Engineer: The target is the small subunit of 3-isopropylmalate dehydratase from Clostridia: MVPIFRGKVWKFGDNVDTGQILPGQYLTLTDPHELAQHAMESIRPGFASLVQPGDLIVAGHNFGTGSSREHAAKALKYAGIAAVLAESIARIFFRNAFNIGMAAIPVKGISSMVTEGDWLEIDLHQGIVINLTTGRYISFAPLPSVMLAILAEGGIIPYTTKLLTQERGINV

The starting nanobody, numbered sequentially rather than by an antibody scheme, is: QVQLQESGGGLVQAGGSLRLSCAASGNPISSYIMGWYRQAPGKEREFVAAINTLDSAFYADSVKGRFTISRDNAKNTVYLQMNSLKPEDTAVYYCASLKYDYWGQGTQVTVSS

This is the structural model for those sequences.
């Protein structure tokens, strides 16, 4: 079961694309921890060294546009980002994030209620975001239970592995 | 639907204490994130405290260490214990259910110097 998230905000604007999240020169790297060291380096120098596990991204419209590769989502997850909240999120980035066990949540109005360094709490079951710094809050449509299960297992591969093990009676 | 009714406000000397109650009718408050907000005349509404569905509380910096939010699910009631009150705590205090945006009508707290 996916718990309530609580973390400090890194705020970005509109149209943050996958090349800004992870510059294309790093697409040949295969180790997610190496990818993470370069997360956001072109638009936020020092991001990877300052992010703490459980930190959150808040962004504007069209977050994650560009490449269909999962490198950008991996870079953010392995840097320590627990979730991305944005006015809108590119469909391919949304899928890639959930497949690797990172939440990507479209929340209309999130940009105007959050300042860099604010603390948020996200309850995925209830579909609510609370700004703990200011007390402002927004509801969003709760995720389907299958998506919450994918997040709880850490992504699509561990989720489907658990399903196959249960269907075959194999405890791994 | 939830109906919320605050009580326990009043006039108190600086340094004193009050306990606010928020009685809920309708759905159980155990299903909601519950919060307290306050509004002084001519000012915008200000966050005070909230308690999530796991009973984890969080507070505005201006009240940390002085105020305590709690709930009693059996009585369907949320509380705000206010200690070491200051004149700047003077406001109408509102109870809210944050997910569904239900609000009480408020209770006045006045702290005299």

Analyst: Every structure and binding effect we discuss is a computational prediction, not a measurement.

Engineer: The first round changes the binder's leucine 98 to tryptophan, in CDR3. The leucine rests against the target's Ile130 and Tyr137. Is the variant predicted to outperform the starting design?

Analyst: No, it is predicted to bind far worse, so the starting sequence remains the working design. No reliable pose emerges, leaving no contacts to interpret. Tryptophan's double ring may be too bulky for this spot.

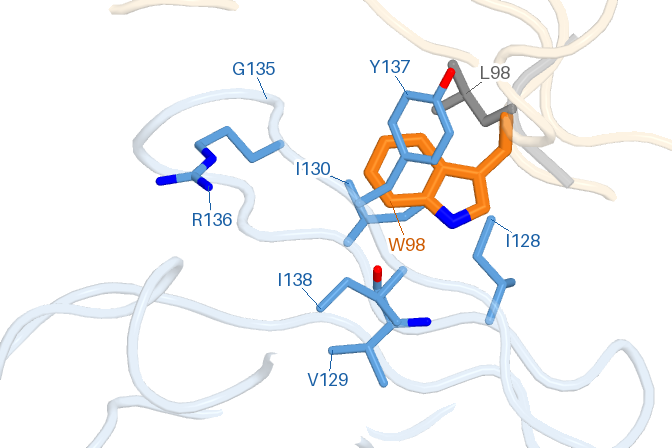
Leucine 98 to tryptophan, overlaid on the earlier pose near target Ile130 and Tyr137, with the old side chain gray, the new one orange and target residues blue. Only one of the repeated predictions is pictured each time, with dashes for its possible hydrogen bonds; the text counts only contacts that most of the models share.

Engineer: In CDR2, the binder's Phe58 touches target Leu132. After changing phenylalanine 58 to leucine, does it bind more or less avidly?

Analyst: Apparently neither; predicted binding is about the same, and phenylalanine stays. The pose shifts, and the leucine meets target Arg6, Trp119 and Leu132. Elsewhere, binder Tyr37 gains a hydrogen bond to the backbone of target Leu132, while binder Leu98 leaves target Tyr137. Such gains and losses may cancel.

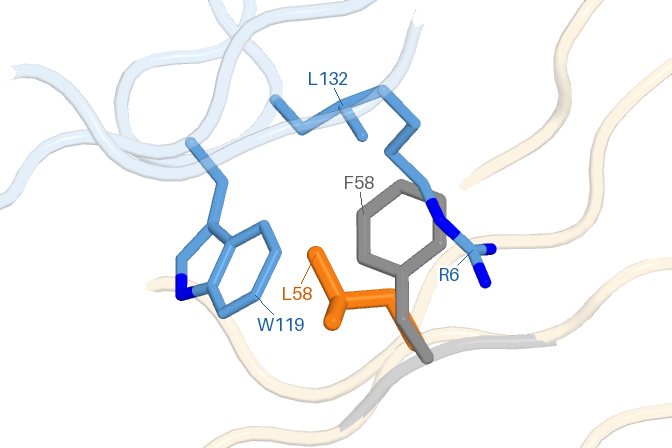
Phenylalanine 58 to leucine, with the old binder overlaid on the new pose, beside target Arg6, Trp119 and Leu132.

Engineer: The binder's Asp101, in CDR3, hydrogen-bonds to target Tyr137. Would changing aspartate 101 to arginine compromise the hold?

Analyst: Yes, the predicted hold is far weaker, so aspartate stays. The variant cannot be placed on the target with confidence. A long, positive side chain may fit poorly where a short, negative one accepts a bond from the tyrosine.

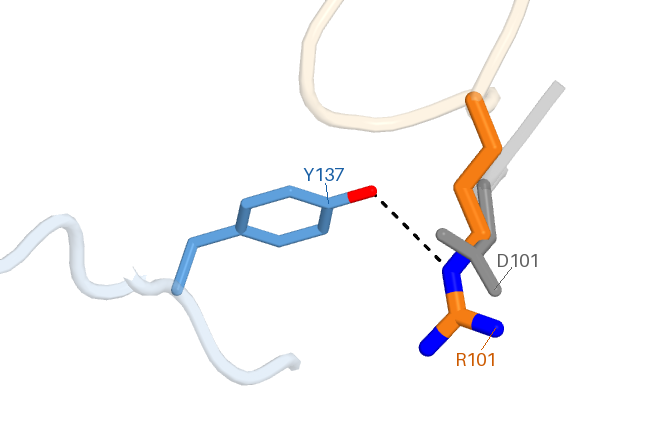
Aspartate 101 to arginine, beside target Tyr137.

Engineer: Back to the binder's Leu98, against target Ile130 and Tyr137. How does predicted affinity change with leucine 98 to phenylalanine?

Analyst: Predicted affinity rises sharply, and this becomes the working design. In a shifted pose, the ring lies against target Ile130, Leu132 and Gly135. Binder Tyr37 gains a hydrogen bond to the backbone of target Leu132, and binder Ile33 and Phe47 reach target Glu121 and Thr133, respectively. Some hydrogen bonding to target Gln126 is lost.

A single flat ring plausibly covers this nonpolar patch, where glycine leaves the backbone exposed, better than leucine does, without tryptophan's bulk.

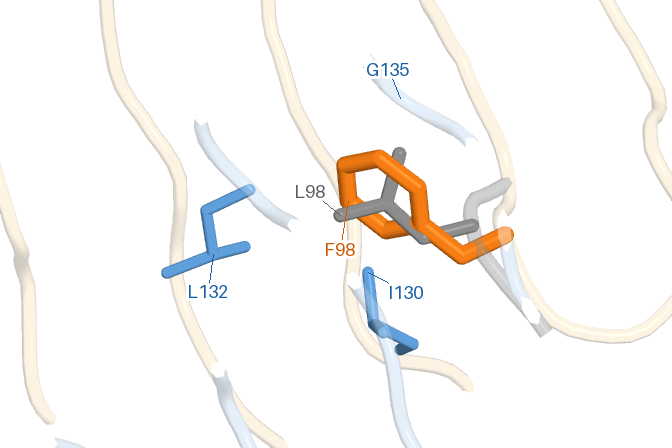
Leucine 98 to phenylalanine, with the old binder overlaid on the new pose, beside target Ile130, Leu132 and Gly135.

Engineer: The binder's Ser31, in CDR1, now only grazes target Gln126. What is the expected outcome of serine 31 to isoleucine?

Analyst: Binding is expected to be greatly impaired relative to the working design, so serine stays. The isoleucine's backbone hydrogen-bonds to Gln126, and binder Asn52 replaces Ile33 in packing against target Glu121. These small changes do not explain so large a loss.

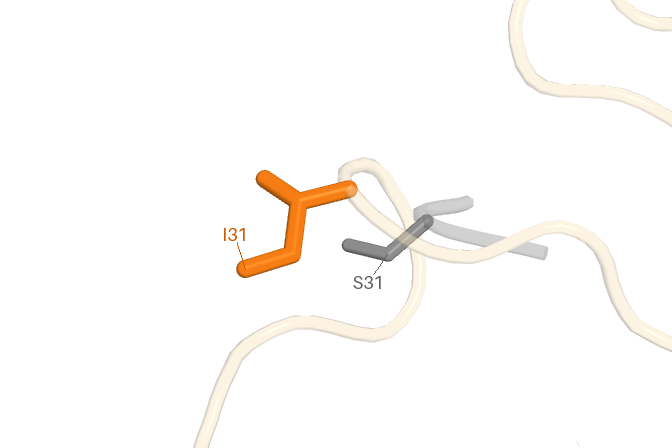
Serine 31 to isoleucine, with no target residue close enough to be drawn.

Engineer: In CDR2, the binder's Ala57 makes only glancing contact with target Arg6. Is alanine 57 to proline likely to gain or lose affinity?

Analyst: It is predicted to gain affinity, and the replacement joins Phe98 in the working design. Proline also just brushes Arg6, so the contacts offer no explanation. Its ring restricts the backbone and might steady the loop in a shape suited to binding.

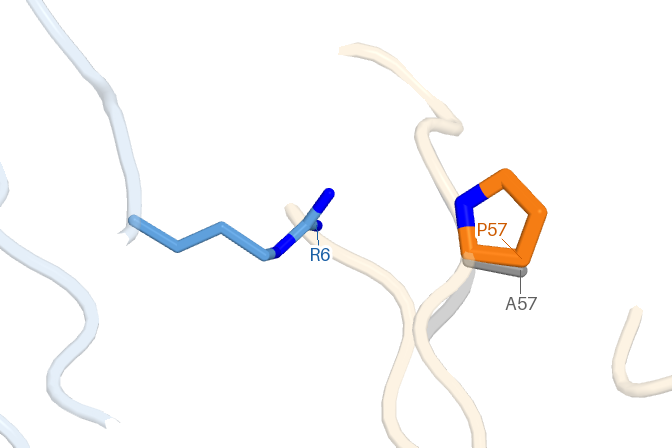
Alanine 57 to proline, beside target Arg6.

Engineer: In the same binder loop, Leu54 leans on target Ile4. Is it fair to say that leucine 54 to arginine outperforms the working design?

Analyst: No, predicted binding is on par, and leucine stays. Arginine keeps the Ile4 contact, reaches target Met1 and hydrogen-bonds to the backbone of target Val2, while binder Asn52 moves its packing from target Ile4 to Glu121. Arginine's hydrocarbon stem may stand in for leucine, with the new contacts offset by the cost of fixing a flexible chain.

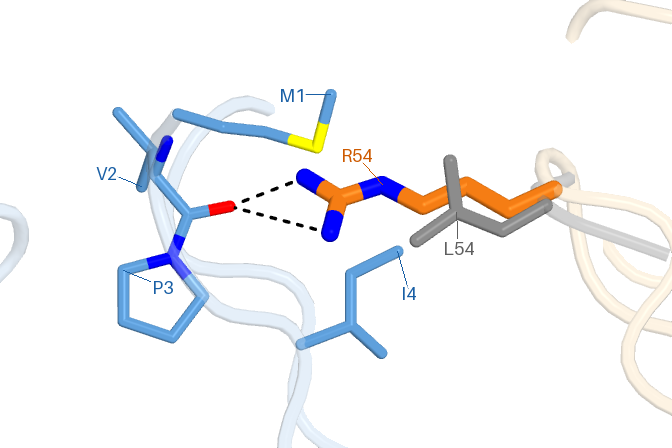
Leucine 54 to arginine, beside target Met1, Val2, Pro3 and Ile4.

Engineer: The binder's Lys99, in CDR3, hydrogen-bonds to target Gln126 through its side chain and to target Tyr137 through its backbone. After lysine 99 to leucine, is binding more or less avid?

Analyst: Far less avid, by the prediction, so lysine stays. There is no dependable pose to inspect. Leucine is shorter, branched and uncharged, and any of those differences could matter.

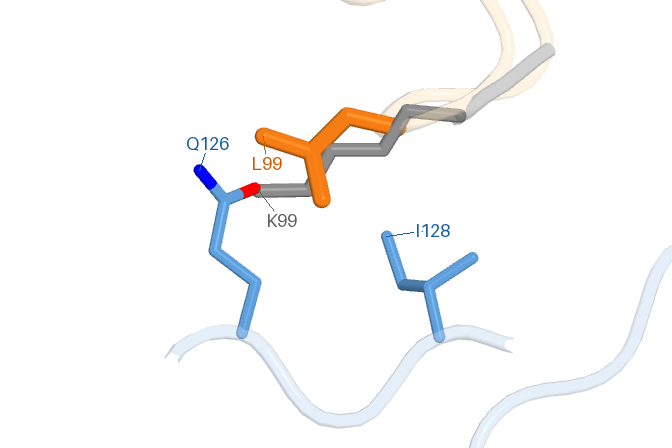
Lysine 99 to leucine, beside target Gln126 and Ile128.

Engineer: In CDR2, the binder's Ser56 hydrogen-bonds to target Arg6 through both side chain and backbone. Would serine 56 to arginine loosen the hold?

Analyst: Yes, the modelled hold weakens greatly, and serine stays. The backbone bond survives, but the side-chain bond goes and a positive charge now sits close to Arg6. Binder Tyr37 and Phe98 also lose packing against target Leu132 and Gly135, respectively. Both repulsion and the missing hydroxyl could contribute.

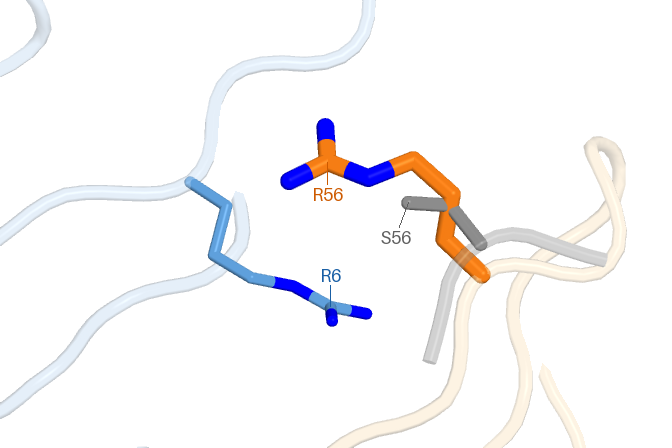
Serine 56 to arginine, beside target Arg6.

Engineer: Take that same serine, bonded to target Arg6. Describe the change in predicted affinity from serine 56 to isoleucine.

Analyst: Predicted affinity falls steeply, so serine stays again. Only the backbone bond to Arg6 remains. Since an uncharged replacement also does badly, repulsion cannot be the whole story here. Both replacements remove the hydroxyl and add bulk, suggesting that Arg6 favors a small hydrogen-bond acceptor.

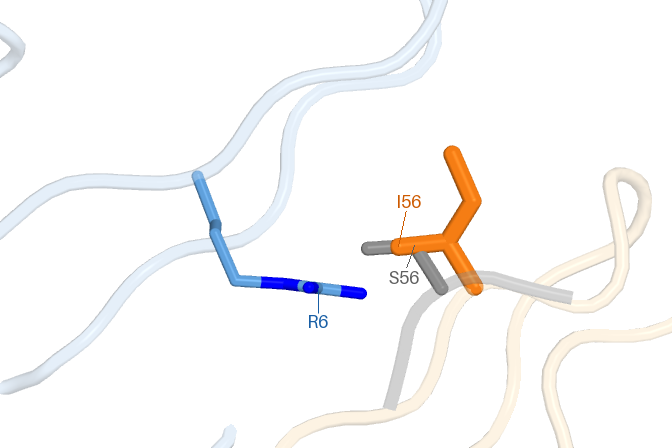
Serine 56 to isoleucine, beside target Arg6.

Engineer: In the working design, Asp101 of CDR3 rests against target Tyr137. What outcome is expected from aspartate 101 to tryptophan?

Analyst: Binding is expected to be much poorer, and aspartate is kept. Tryptophan touches target Gly135 as well as Tyr137, but binder Tyr37 loses its packing against target Leu132. Together with the arginine result, this suggests a need for a short side chain, a negative charge, or both.

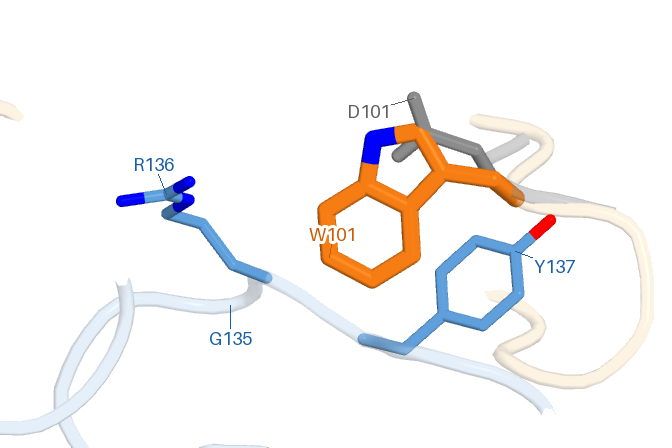
Aspartate 101 to tryptophan, beside target Gly135, Arg136 and Tyr137.

Engineer: Return to the binder's Lys99, with its bonds to target Gln126 and Tyr137. Is lysine 99 to methionine likely to gain or lose affinity?

Analyst: It is predicted to lose a great deal, so the working design is unchanged. No convincing bound arrangement appears. Methionine is unbranched and flexible like lysine, so leucine's branching probably does not explain the earlier loss. The missing charged amine is a likelier common cause.

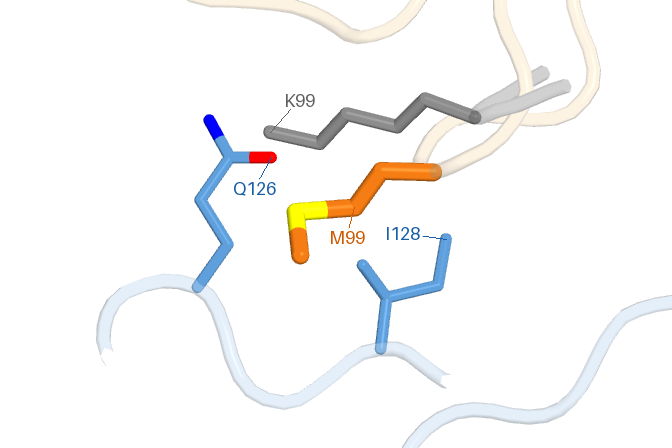
Lysine 99 to methionine, beside target Gln126 and Ile128.

Engineer: In CDR1, the binder's Ile33 sits against target Glu121 and Ile130. Does isoleucine 33 to threonine outperform the working design?

Analyst: Yes, it is predicted to bind better, and it is carried forward with Pro57 and Phe98. Threonine still touches Ile130 and now hydrogen-bonds to Glu121, while binder Asn52 gives up its own bond to that glutamate. Threonine seems to suit this mixed surface, offering a hydroxyl to the carboxylate and a methyl group for nonpolar contact.

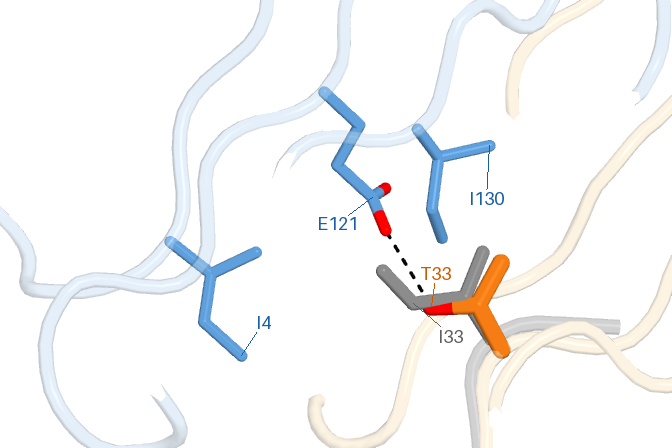
Isoleucine 33 to threonine, beside target Ile4, Glu121 and Ile130.

Engineer: The binder's Pro28, also in CDR1, has no lasting contact with the target. After proline 28 to threonine, is binding more or less avid?

Analyst: Apparently neither; computed binding is about the same, and proline stays. Threonine makes no consistent contact either, which is probably why the replacement matters so little.

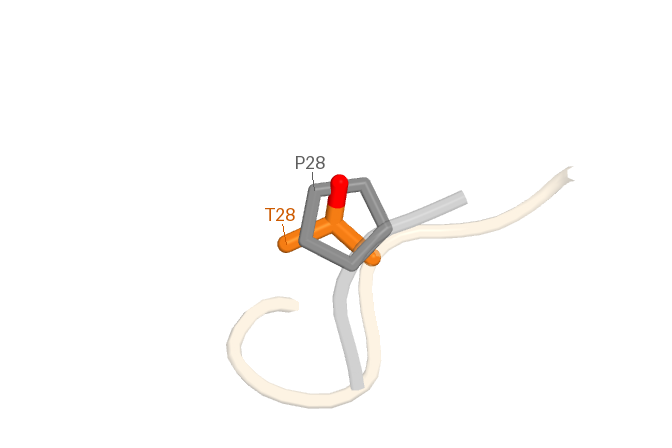
Proline 28 to threonine, with no target residue close enough to be drawn.

Engineer: The binder's Lys99 now lies against target Ile128 and keeps its backbone bond to target Tyr137. Would lysine 99 to tryptophan compromise the hold?

Analyst: Yes, a severe loss is predicted, and lysine stays. As with leucine and methionine, no trustworthy pose emerges. Lysine's charged tip may matter, but its bond to target Gln126 is absent from this working design, so that bond alone cannot explain the preference.

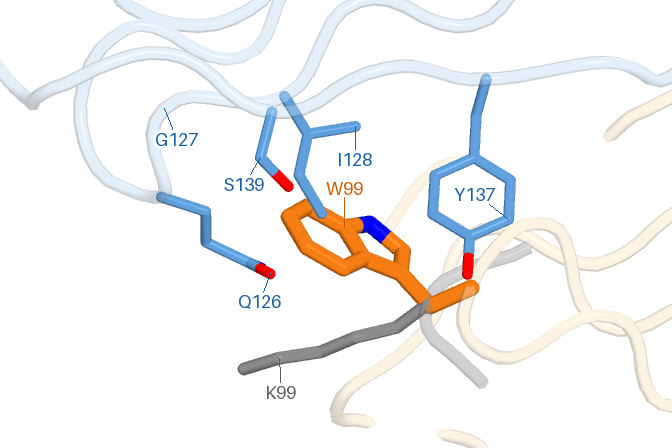
Lysine 99 to tryptophan, overlaid on the earlier pose near target Gln126, Ile128, Tyr137 and Ser139.

Engineer: Which design is best overall?

Analyst: The one combining isoleucine 33 to threonine, alanine 57 to proline and leucine 98 to phenylalanine. It is predicted to bind far better than the start, with a confidently modelled interface. Its sequence is: QVQLQESGGGLVQAGGSLRLSCAASGNPISSYTMGWYRQAPGKEREFVAAINTLDSPFYADSVKGRFTISRDNAKNTVYLQMNSLKPEDTAVYYCASFKYDYWGQGTQVTVSS

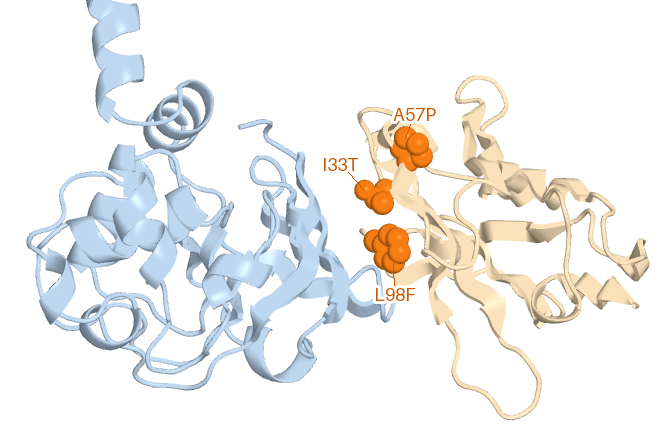
The whole final complex, with the target pale blue, the binder pale orange and the side chains that differ from the start as orange spheres.

Engineer: What does this target want from a binder?

Analyst: The predictions favor aromatic cover over the target's Ile130, Leu132 and Gly135. Phenylalanine at binder position 98 brings the largest predicted gain. The framework's Tyr37, Phe47 and Trp103 share that patch, though no round tests them.

Around it, the predictions favor small hydroxyl side chains facing the target's charges: threonine at binder position 33 for Glu121, and serine at 56 for Arg6. They also favor proline at 57, whose backbone bonds to Arg6 in the final model, lysine at 99 beside target Ile128, and aspartate at 101 against target Tyr137. Binder positions 28, 54 and 58 each tolerate the one replacement tried.

The binder changes to avoid, by these predictions, are tryptophan at 98, hydrophobic residues at 99, larger side chains at 56 or 101, and isoleucine at 31. Touching more of the target does not by itself improve predicted binding.